A tyrosine on a strand of the target, an HTH hxlR-type domain-containing protein, was the landmark of this site. Around it lay a valine, an arginine and several glutamates, so hydrophobic and charged surfaces sat side by side. The starting design, a 92-residue minibinder, faced this patch with its first helix and first strand.

Target sequence: MTESELNKAIAPASYALNILAGKWNLKILAVLCSYNEIRYNELKRKVYGITGTMLNQSLKDLIENGIVQRVQYNEVPSRVEYSLTGAGLELIPIFEQLFLWGENQLEKSKS

Starting binder sequence: SEAENQARVIRRVARRIEAAMRAGRTELRVQIDWIFRGLTSTQNLRVRREGDRYRLDLVYRDPAGRVTTSSRTVPLDAIAPAAAALMLGALR

Predicted starting complex, target first:
């Protein structure tokens, strides 16, 4: 198998892993999973340690990938709410299985 | 499904619009950006009080860039169903 053929074969998994492996993405998804919708400032507060710049970039990436839904209400101040899309909701059980597998491996390595 | 997600979001937005008008707002604009399989569409809904009724104006831009508009004028207690019908109808 050539390097090019290997890269094509793994590309869909690499795409999904890049979403899940983002430093802030899993924390953002976990918070969004716990709340049907959440305002920007509350999301920022719930993702401990995130700066506004880091949150904005993570949200941009998640929105562009169709994982996060954004709704803007033009009031003063502007109200912006975030929630998971259908595709975002489908990632949750995938993450749960990844978490369970990792937990089991870490348990085995304690000896 | 994406259709189920769109309906869920639209109904939530519609109820929030009606609640805002009940709380005394005279105008509200809402923007929803839909992104699905790399395709973008946008809904902009403006709700304005006109006497004892409310004017709802929807502008929908589909992924091909075509723009459609639709409007309804309804009493306060019909804002949520009218907003939902406009937004869902545009996505069919």
């Amino acid at each position: 198998m050539t390097e090019s053929e290997l890269n094509k074969a793994i590309a869909p998994a690499s795409y999904a892993l890049n979403i899940l492996a983002g430093k802030w993405n899993l924390k953002i998804l976990a918070v969004l999973c716990s709340y049907n919708e959440i305002r920007y400032n509350e999301l920022k507060r719930k993702v401990y340690g995130i700066t506004g710049t880091m949150l904005n970039q993570s949200l941009k990436d998640l929105i562009e990938n169709g994982i996060v839904q954004r709704v803007q209400y033009n009031e003063v101040p502007s109200r912006v709410e975030y929630s998971l899309t259908g595709a975002g909701l489908e990632l949750i059980p995938i993450f749960e299985q990844l978490f369970l597998w990792g937990e089991n491996q870490l348990e085995k390595s304690k000896s | 499904s994406e259709a189920e997600n769109q309906a869920r979001v639209i109904r939530r937005v519609a109820r929030r619009i009606e609640a805002a008008m009940r709380a005394g707002r005279t105008e509200l604009r809402v923007q929803i950006d839909w992104i699905f399989r790399g395709l973008t569409s946008t809904q902009n809904l403006r709700v304005r009080r006109e006497g004892d009724r409310y004017r709802l104006d929807l502008v929908y831009r589909d992924p091909a860039g075509r723009v459609t508009t639709s409007s309804r004028t309804v009493p306060l207690d019909a804002i949520a169903p009218a907003a939902a019908a406009l937004m869902l109808g545009a996505l069919r």

All structures and outcomes described here were predicted by computer, and none was tested in the laboratory. Each round made one or more replacements in the binder and was judged against the best design so far.

## Round 1: position 16

Changing arginine 16 to methionine was predicted to be harmful. From the binder's helix, Arg16 had rested against target Tyr73 and formed a salt bridge with target Glu81. Methionine kept the tyrosine contact and removed a positive charge near target Arg79, but losing the salt bridge apparently mattered more. Arginine stayed.

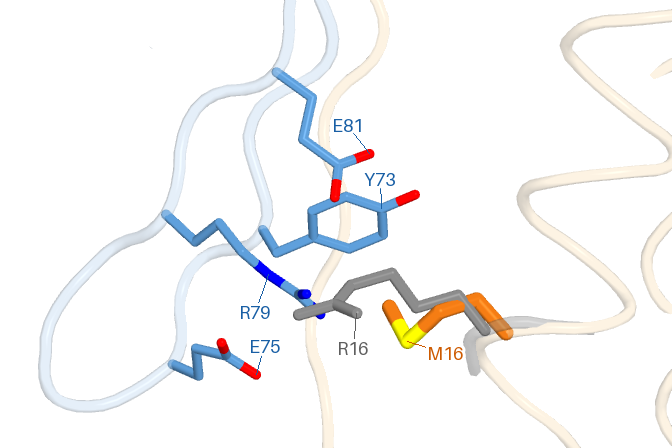
Arginine 16 to methionine, with the old side chain gray, the new one orange, and target Tyr73, Glu75, Arg79 and Glu81 blue. Each close-up shows one of several predicted models, with close polar atoms joined by dashes; the text counts only contacts that most of the models share.

## Round 2: positions 8, 13, 16 and 33

With arginine 8 to tyrosine, valine 13 to leucine, arginine 16 to glutamine and aspartate 33 to methionine, the modelled interaction got much weaker. The binder could no longer be placed reliably. The old residues had spanned the site, touching target Leu84, Val71, Tyr73, Glu81 and Gln69, so no single replacement could be blamed. All were discarded.

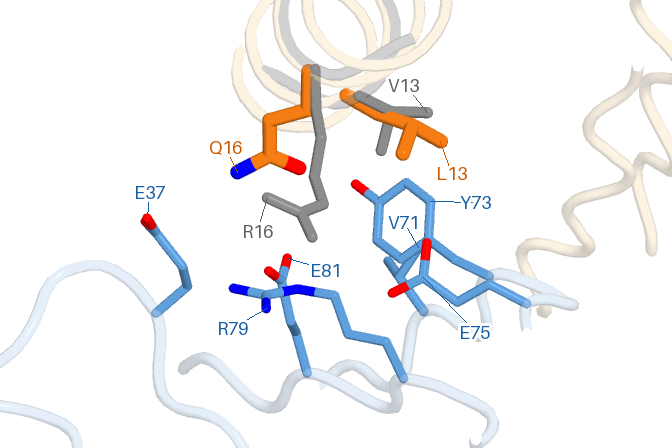
Arginine 16 to glutamine and valine 13 to leucine, overlaid on the earlier pose near target Val71, Tyr73 and Glu81.

## Round 3: positions 12, 25 and 34

Arginine 12 to tyrosine, arginine 25 to asparagine and tryptophan 34 to asparagine were together predicted to be very harmful, and were dropped. The binder's Arg12 and Arg25 had paired with target Glu37 and Glu75, while its Trp34 lay against target Gln69. Giving up both positive charges beside acidic residues may explain why no dependable arrangement emerged.

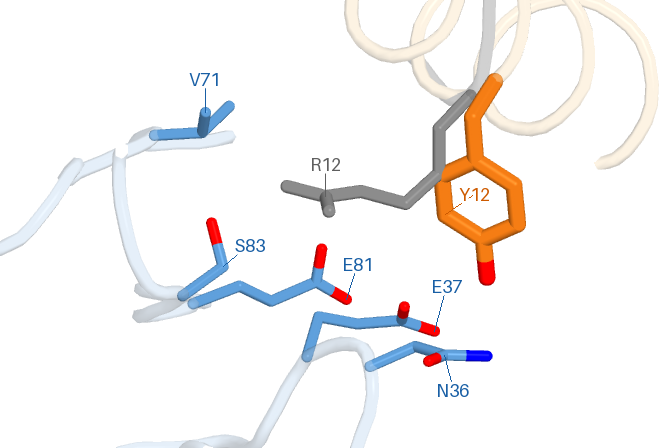
Arginine 12 to tyrosine, overlaid on the earlier pose near target Glu37, Val71 and Glu81.

## Round 4: position 31

The replacement of glutamine 31 to glutamate was predicted to be harmless, though no improvement. Both residues bonded to target Gln72 backbone to backbone, as paired strands do. That bond uses no side-chain atoms, which probably made the new charge easy to tolerate. The starting design remained the best so far.

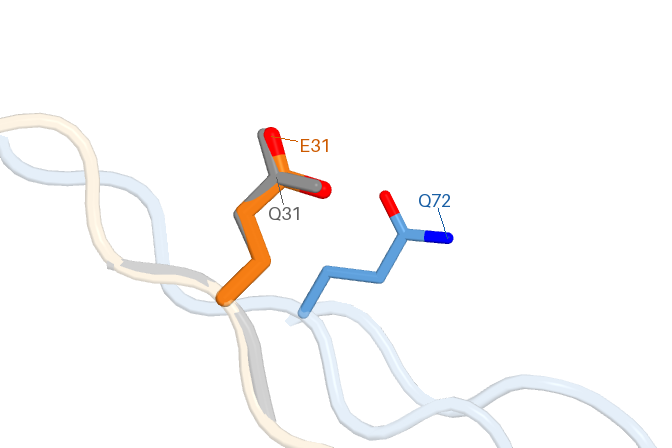
Glutamine 31 to glutamate beside target Gln72.

## Round 5: position 16

Changing arginine 16 to proline made the modelled interaction far weaker, leaving the binder's placement uncertain. Proline could not supply the salt bridge to target Glu81. It also lacks the backbone hydrogen that a helix uses for its internal bonds, so it may have distorted the segment facing target Tyr73. It was not kept.

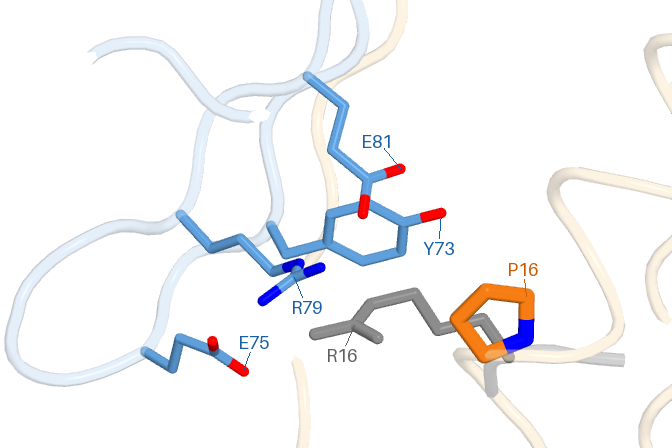
Arginine 16 to proline, superimposed on the earlier pose by target Tyr73, Arg79 and Glu81.

## Round 6: position 5

Asparagine 5 to threonine was predicted to be helpful. Near the start of the binder's helix, asparagine had touched target Thr85, and threonine reached Gly86 as well. The binder's Glu2 gained hydrogen bonds to the backbone of target Gly86 and Ala87, and its Arg12 gained a salt bridge to target Glu81. The compact, branched side chain seemingly let the helix settle more favorably. This became the best design so far.

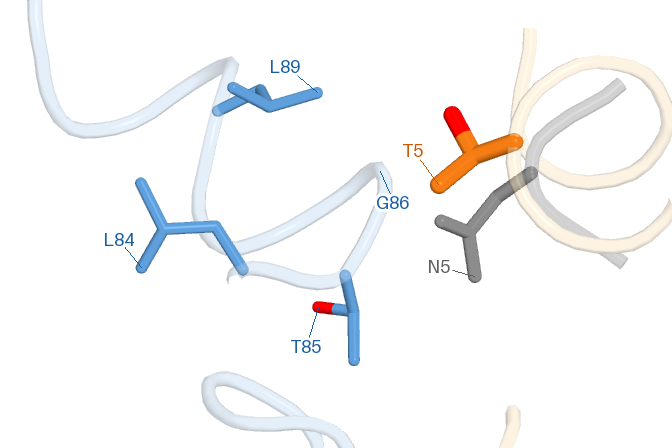
Asparagine 5 to threonine among target Leu84, Thr85, Gly86 and Leu89.

## Round 7: positions 5, 16 and 31

After threonine 5 to valine, arginine 16 to histidine and glutamine 31 to glutamate, the modelled interaction got stronger, and all three were carried forward. Valine, shaped much like threonine, stayed against target Thr85 and Gly86. The binder's Glu31 kept the backbone bond to target Gln72.

Binder Arg16 had by then been pairing with target Glu37 and Glu81. Histidine exchanged those salt bridges for a hydrogen bond to target Glu75 while still lying against Tyr73 and Arg79. Being mostly neutral, it may have eased repulsion from that arginine, although its contribution was not isolated. Elsewhere, the backbone of binder Arg29 gained a bond to target Asn74, and the binder's Val9, Asp33 and Trp34 lost contacts with target Gln69.

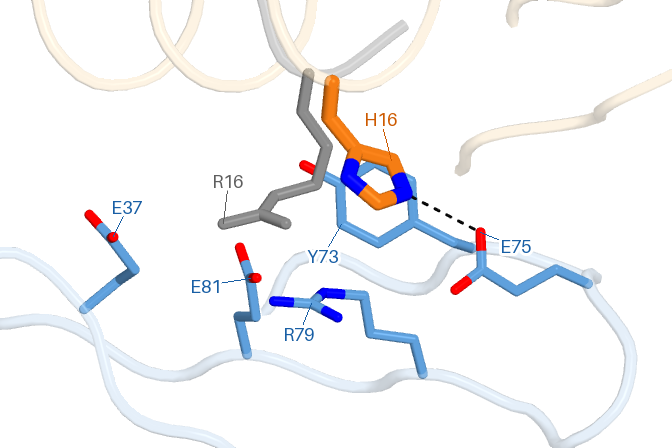
Arginine 16 to histidine among target Glu37, Tyr73, Glu75, Arg79 and Glu81.

## Round 8: positions 8, 12, 25 and 31

Arginine 8 to glutamate, arginine 12 to lysine, arginine 25 to alanine and glutamate 31 to isoleucine were predicted to be harmful as a set. Position 8 had no lasting contact before or after. Binder Lys12 kept the salt bridge to target Glu81 but not to Glu37, and the alanine no longer reached target Glu75. The binder's Leu28 and Arg29 also lost contacts with target Tyr73 and Asn74. Isoleucine added packing against target Gln72, apparently too little to compensate, and the set was abandoned.

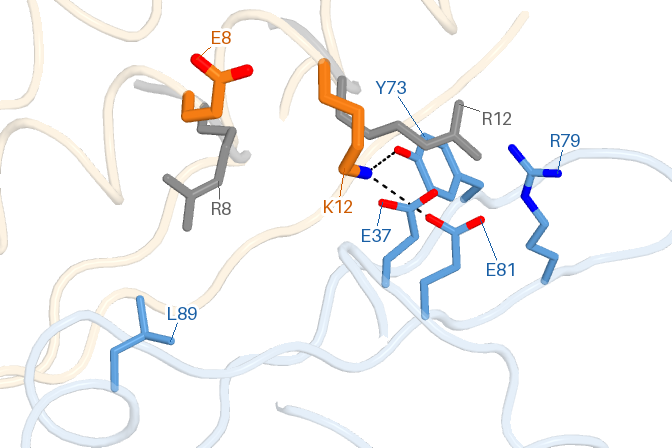
Arginine 12 to lysine and arginine 8 to glutamate, with target Glu37, Glu81 and Leu89.

## Round 9: positions 8, 13, 32 and 35

This round combined arginine 8 to proline, valine 13 to asparagine, isoleucine 32 to leucine and isoleucine 35 to methionine. The modelled interaction got much weaker, with no trustworthy fit, and none was retained. A proline within the helix was one plausible cause, and a polar group where valine had covered target Val71 and Tyr73 was another. The strand replacements might also have disturbed packing against target Val71, Ile63, Glu64 and Gly66.

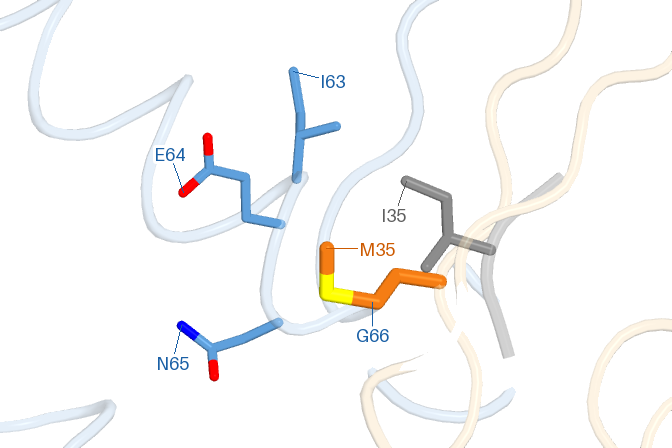
Isoleucine 35 to methionine near target Ile63, Glu64, Asn65 and Gly66.

## Round 10: positions 30, 33, 34 and 35

Valine 30 to glycine, aspartate 33 to leucine, tryptophan 34 to tyrosine and isoleucine 35 to threonine were jointly predicted to be helpful. All lay on the binder's first strand. Where aspartate had only grazed target Arg70, leucine nestled against Ile63 and Arg70 and paired its backbone with the latter. Tyrosine settled on target Gln69 and Thr85, whereas tryptophan had hardly reached Gln69. Threonine stayed against target Gly66 and traded packing on Ile63 and Glu64 for a hydrogen bond to the Ile63 backbone.

Glycine gave up most of valine's contact with target Tyr73, and binder Ile32 loosened from target Val71. However, the binder's Ile17, Gln6 and Glu2 gained contacts with target Tyr73, Gln69 and Gly86, respectively. The longer strand pairing may have outweighed the losses, but the credit belonged to the group, which became part of the best design so far.

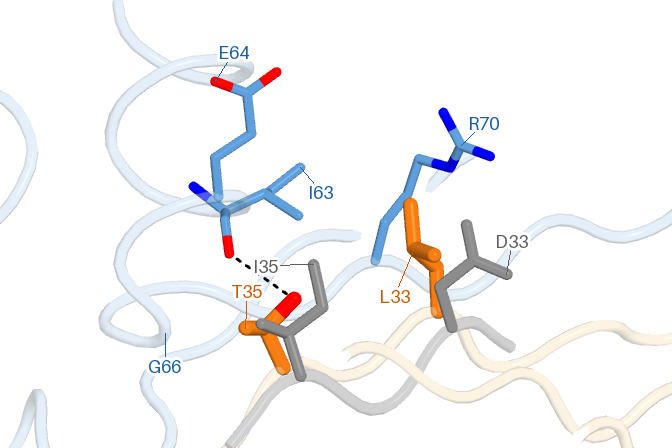
Isoleucine 35 to threonine and aspartate 33 to leucine beside target Ile63, Glu64, Gly66 and Arg70.

## Round 11: positions 2, 9, 25 and 31

Glutamate 2 to isoleucine, valine 9 to glutamate, arginine 25 to tyrosine and glutamate 31 to asparagine left the modelled interaction far weaker. No reliable complex emerged, and the set was dropped. Isoleucine's side chain could not hydrogen-bond to target Gly86 and Ala87, and asparagine lacked the charge for the salt bridge that binder Glu31 now made with target Arg70. Either loss could have mattered, as could a new charge against target Gln69. Binder Arg25 had only skimmed the target.

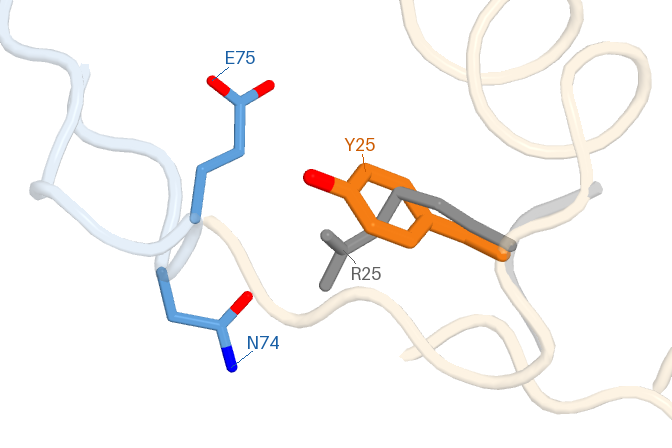
Arginine 25 to tyrosine, overlaid on the earlier pose near target Asn74 and Glu75.

## Round 12: positions 16, 28, 30 and 32

The combination of histidine 16 to valine, leucine 28 to arginine, glycine 30 to asparagine and isoleucine 32 to arginine was predicted to be very harmful. The binder's His16 and Leu28 had both touched target Tyr73 and Glu75, while the other two residues made only glancing contact. Disrupted packing around the tyrosine was a reasonable guess, but the placement was too uncertain to confirm it. Nothing was carried forward.

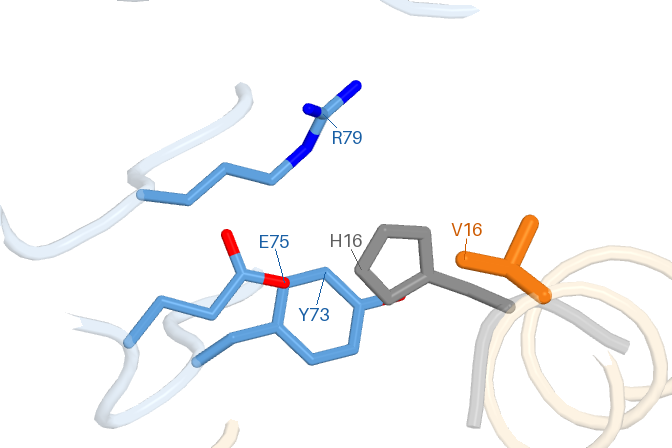
Histidine 16 to valine, superimposed on the earlier pose by target Tyr73, Glu75 and Arg79.

## Round 13: positions 12, 28 and 31

With arginine 12 to aspartate, leucine 28 to threonine and glutamate 31 to histidine, the modelled interaction got much weaker. The variant found no convincing position and was set aside. Aspartate put a negative charge where arginine had paired with target Glu37 and Glu81, probably turning attraction into repulsion. Packing against target Tyr73 and the salt bridge to target Arg70 were also at risk.

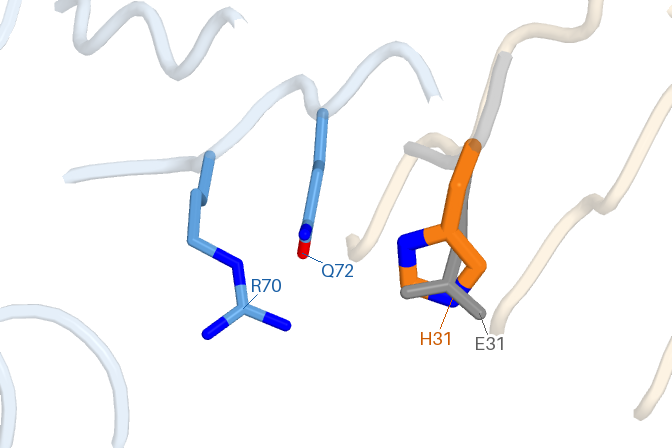
Glutamate 31 to histidine, overlaid on the earlier pose beside target Arg70 and Gln72.

## Round 14: position 13

Valine 13 to tryptophan was predicted to be very harmful. Valine had fitted against target Val71 and Tyr73. Tryptophan kept the tyrosine contact and bonded to the backbone of target Glu75, but the binder shifted, and its Glu2, Val5 and Gln6 lost contacts with target Gly86, Thr85 and Gln69. The large ring seemed not to fit beneath the helix, so valine stayed.

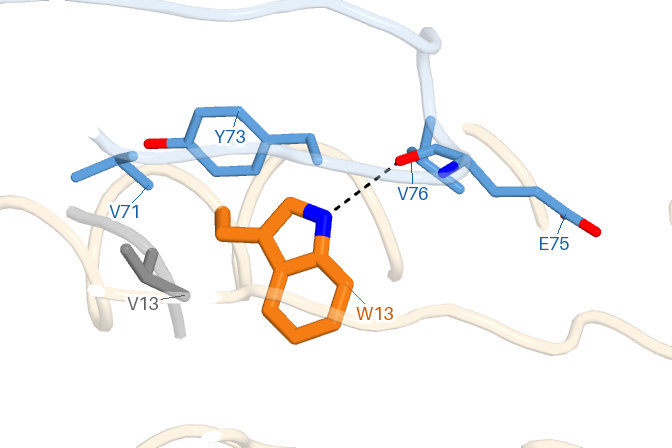
Valine 13 to tryptophan with target Val71, Tyr73, Glu75 and Val76.

## Round 15: position 9

Changing valine 9 to threonine left the modelled interaction about the same. Threonine preserved the packing against target Gln69 and added a hydrogen bond to it, while binder Gln6 lost its own bond to that residue. One bond appeared simply to replace another, and the best design so far kept valine.

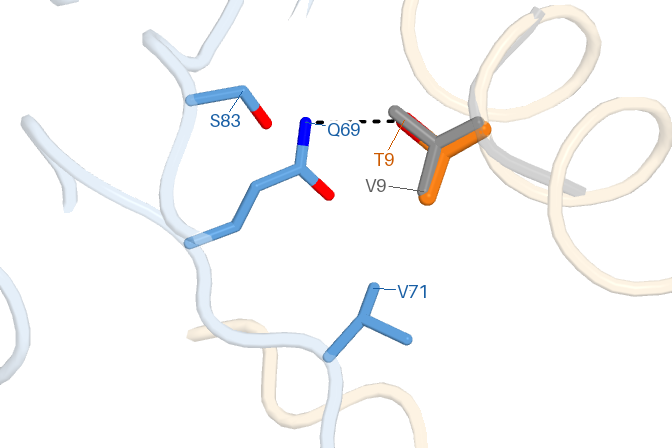
Valine 9 to threonine near target Gln69, Val71 and Ser83.

## Round 16: positions 6, 28, 33 and 75

Glutamine 6 to arginine, leucine 28 to phenylalanine, leucine 33 to proline and proline 75 to aspartate were together predicted to be severely harmful. The binder had no clear placement, and all four were discarded. Proline at position 33 may have broken the backbone pairing with target Arg70. Yet the binder's Gln6 had bonded to target Gln69, and its Leu28 had covered target Tyr73 through Glu75, so other causes remained possible. Binder Pro75, in a loop, had made no consistent contact.

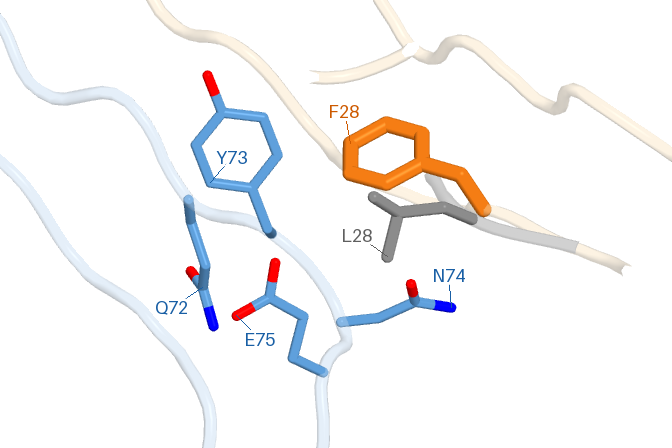
Leucine 28 to phenylalanine, overlaid on the earlier pose along target Gln72 through Glu75.

## Round 17: position 13

After the replacement of valine 13 to arginine, the modelled interaction got far weaker. Arginine stayed on target Val71 but left Tyr73, forming a salt bridge with target Glu37 and hydrogen bonds to Gln69 and Ser83. Binder Glu2 lost its bonds to target Gly86 and Ala87 and approached the like-charged target Glu90, while binder Val5 exchanged target Thr85 for Leu89. The new polar contacts apparently could not repay the disturbance along the helix, and valine was retained.

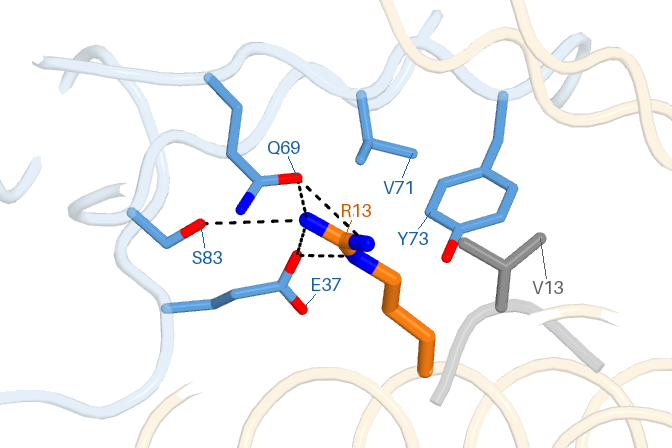
Valine 13 to arginine among target Glu37, Gln69, Val71, Tyr73 and Ser83.

## Round 18: position 12

Arginine 12 to leucine was predicted to be harmful and was not adopted. Leucine still leaned on target Glu37, but the salt bridges to target Glu37 and Glu81 disappeared. Because the packing survived, this single replacement suggested that the positive charge itself was useful.

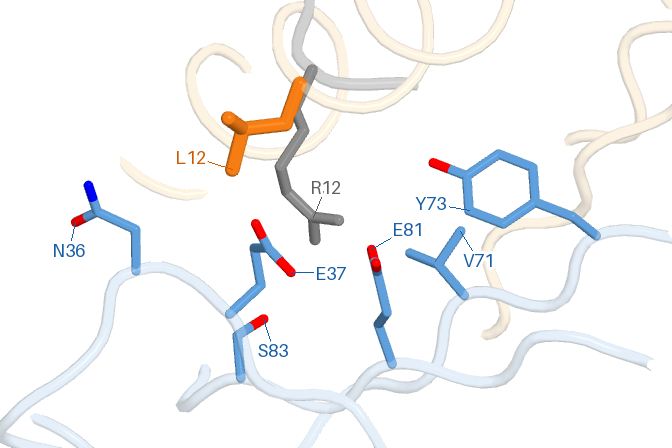
Arginine 12 to leucine near target Glu37, Val71, Tyr73 and Glu81.

## Round 19: position 16

Changing histidine 16 to leucine made the modelled interaction much weaker, with no dependable arrangement of the two proteins. Histidine had offered a flat ring to target Tyr73 and Arg79 and a hydrogen bond to target Glu75. Leucine had neither feature. As with methionine earlier, hydrophobic bulk alone seemed insufficient here, and histidine stayed.

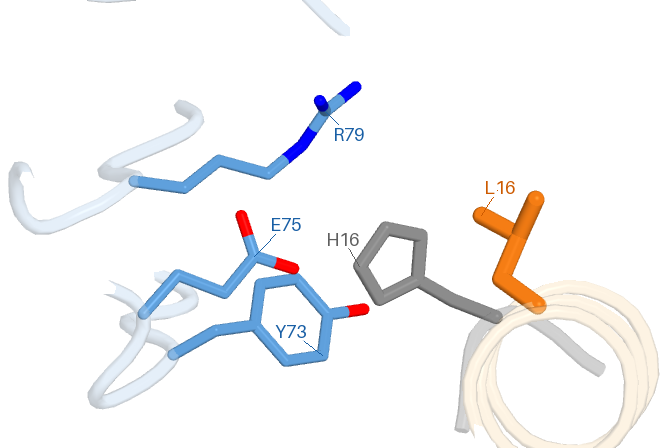
Histidine 16 to leucine, superimposed on the earlier pose by target Tyr73, Glu75 and Arg79.

## What the predictions favored

The design from round 10 was the best overall, with a confidently modelled interface and a predicted interaction far stronger than at the start. Its changed residues, accumulated through rounds 6, 7 and 10, were Val5, His16, Gly30, Glu31, Leu33, Tyr34 and Thr35.

Final binder sequence: SEAEVQARVIRRVARHIEAAMRAGRTELRGEILYTFRGLTSTQNLRVRREGDRYRLDLVYRDPAGRVTTSSRTVPLDAIAPAAAALMLGALR

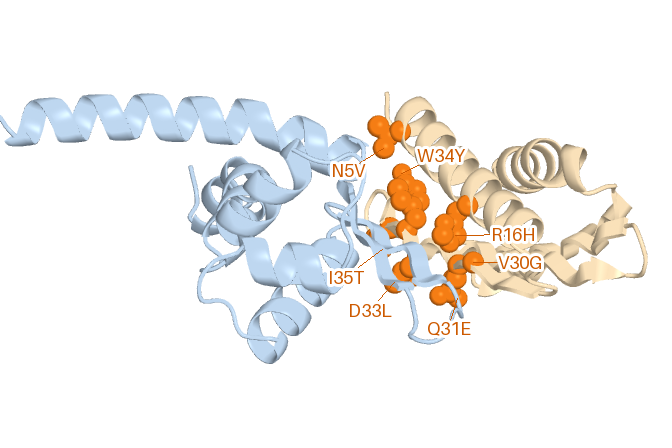
The whole final complex, with the target pale blue, the binder pale orange, and side chains that differ from the start as orange spheres.

On the binder's helix, the predictions favored a small hydrophobic residue at position 13 against target Val71 and Tyr73, and arginine at 12 between target Glu37 and Glu81. Position 16 did best with a side chain that both packed against target Tyr73 and bonded to a nearby glutamate. A compact, branched residue suited position 5, alongside a glutamate at 2 bonding to the target backbone. Position 9 accepted valine or threonine.

On the binder's strand, the favored design paired the backbones of positions 29, 31 and 33 with target Asn74, Gln72 and Arg70. Leucines at 28 and 33 and tyrosine at 34 supplied packing, while glutamate at 31 and threonine at 35 added polar contacts, though support for these came from grouped replacements.

The predictions argued against large side chains at binder position 13, loss of positive charge at 12, and purely hydrophobic residues at 16. Every variant that put proline into the contacting helix or strand also fared far worse.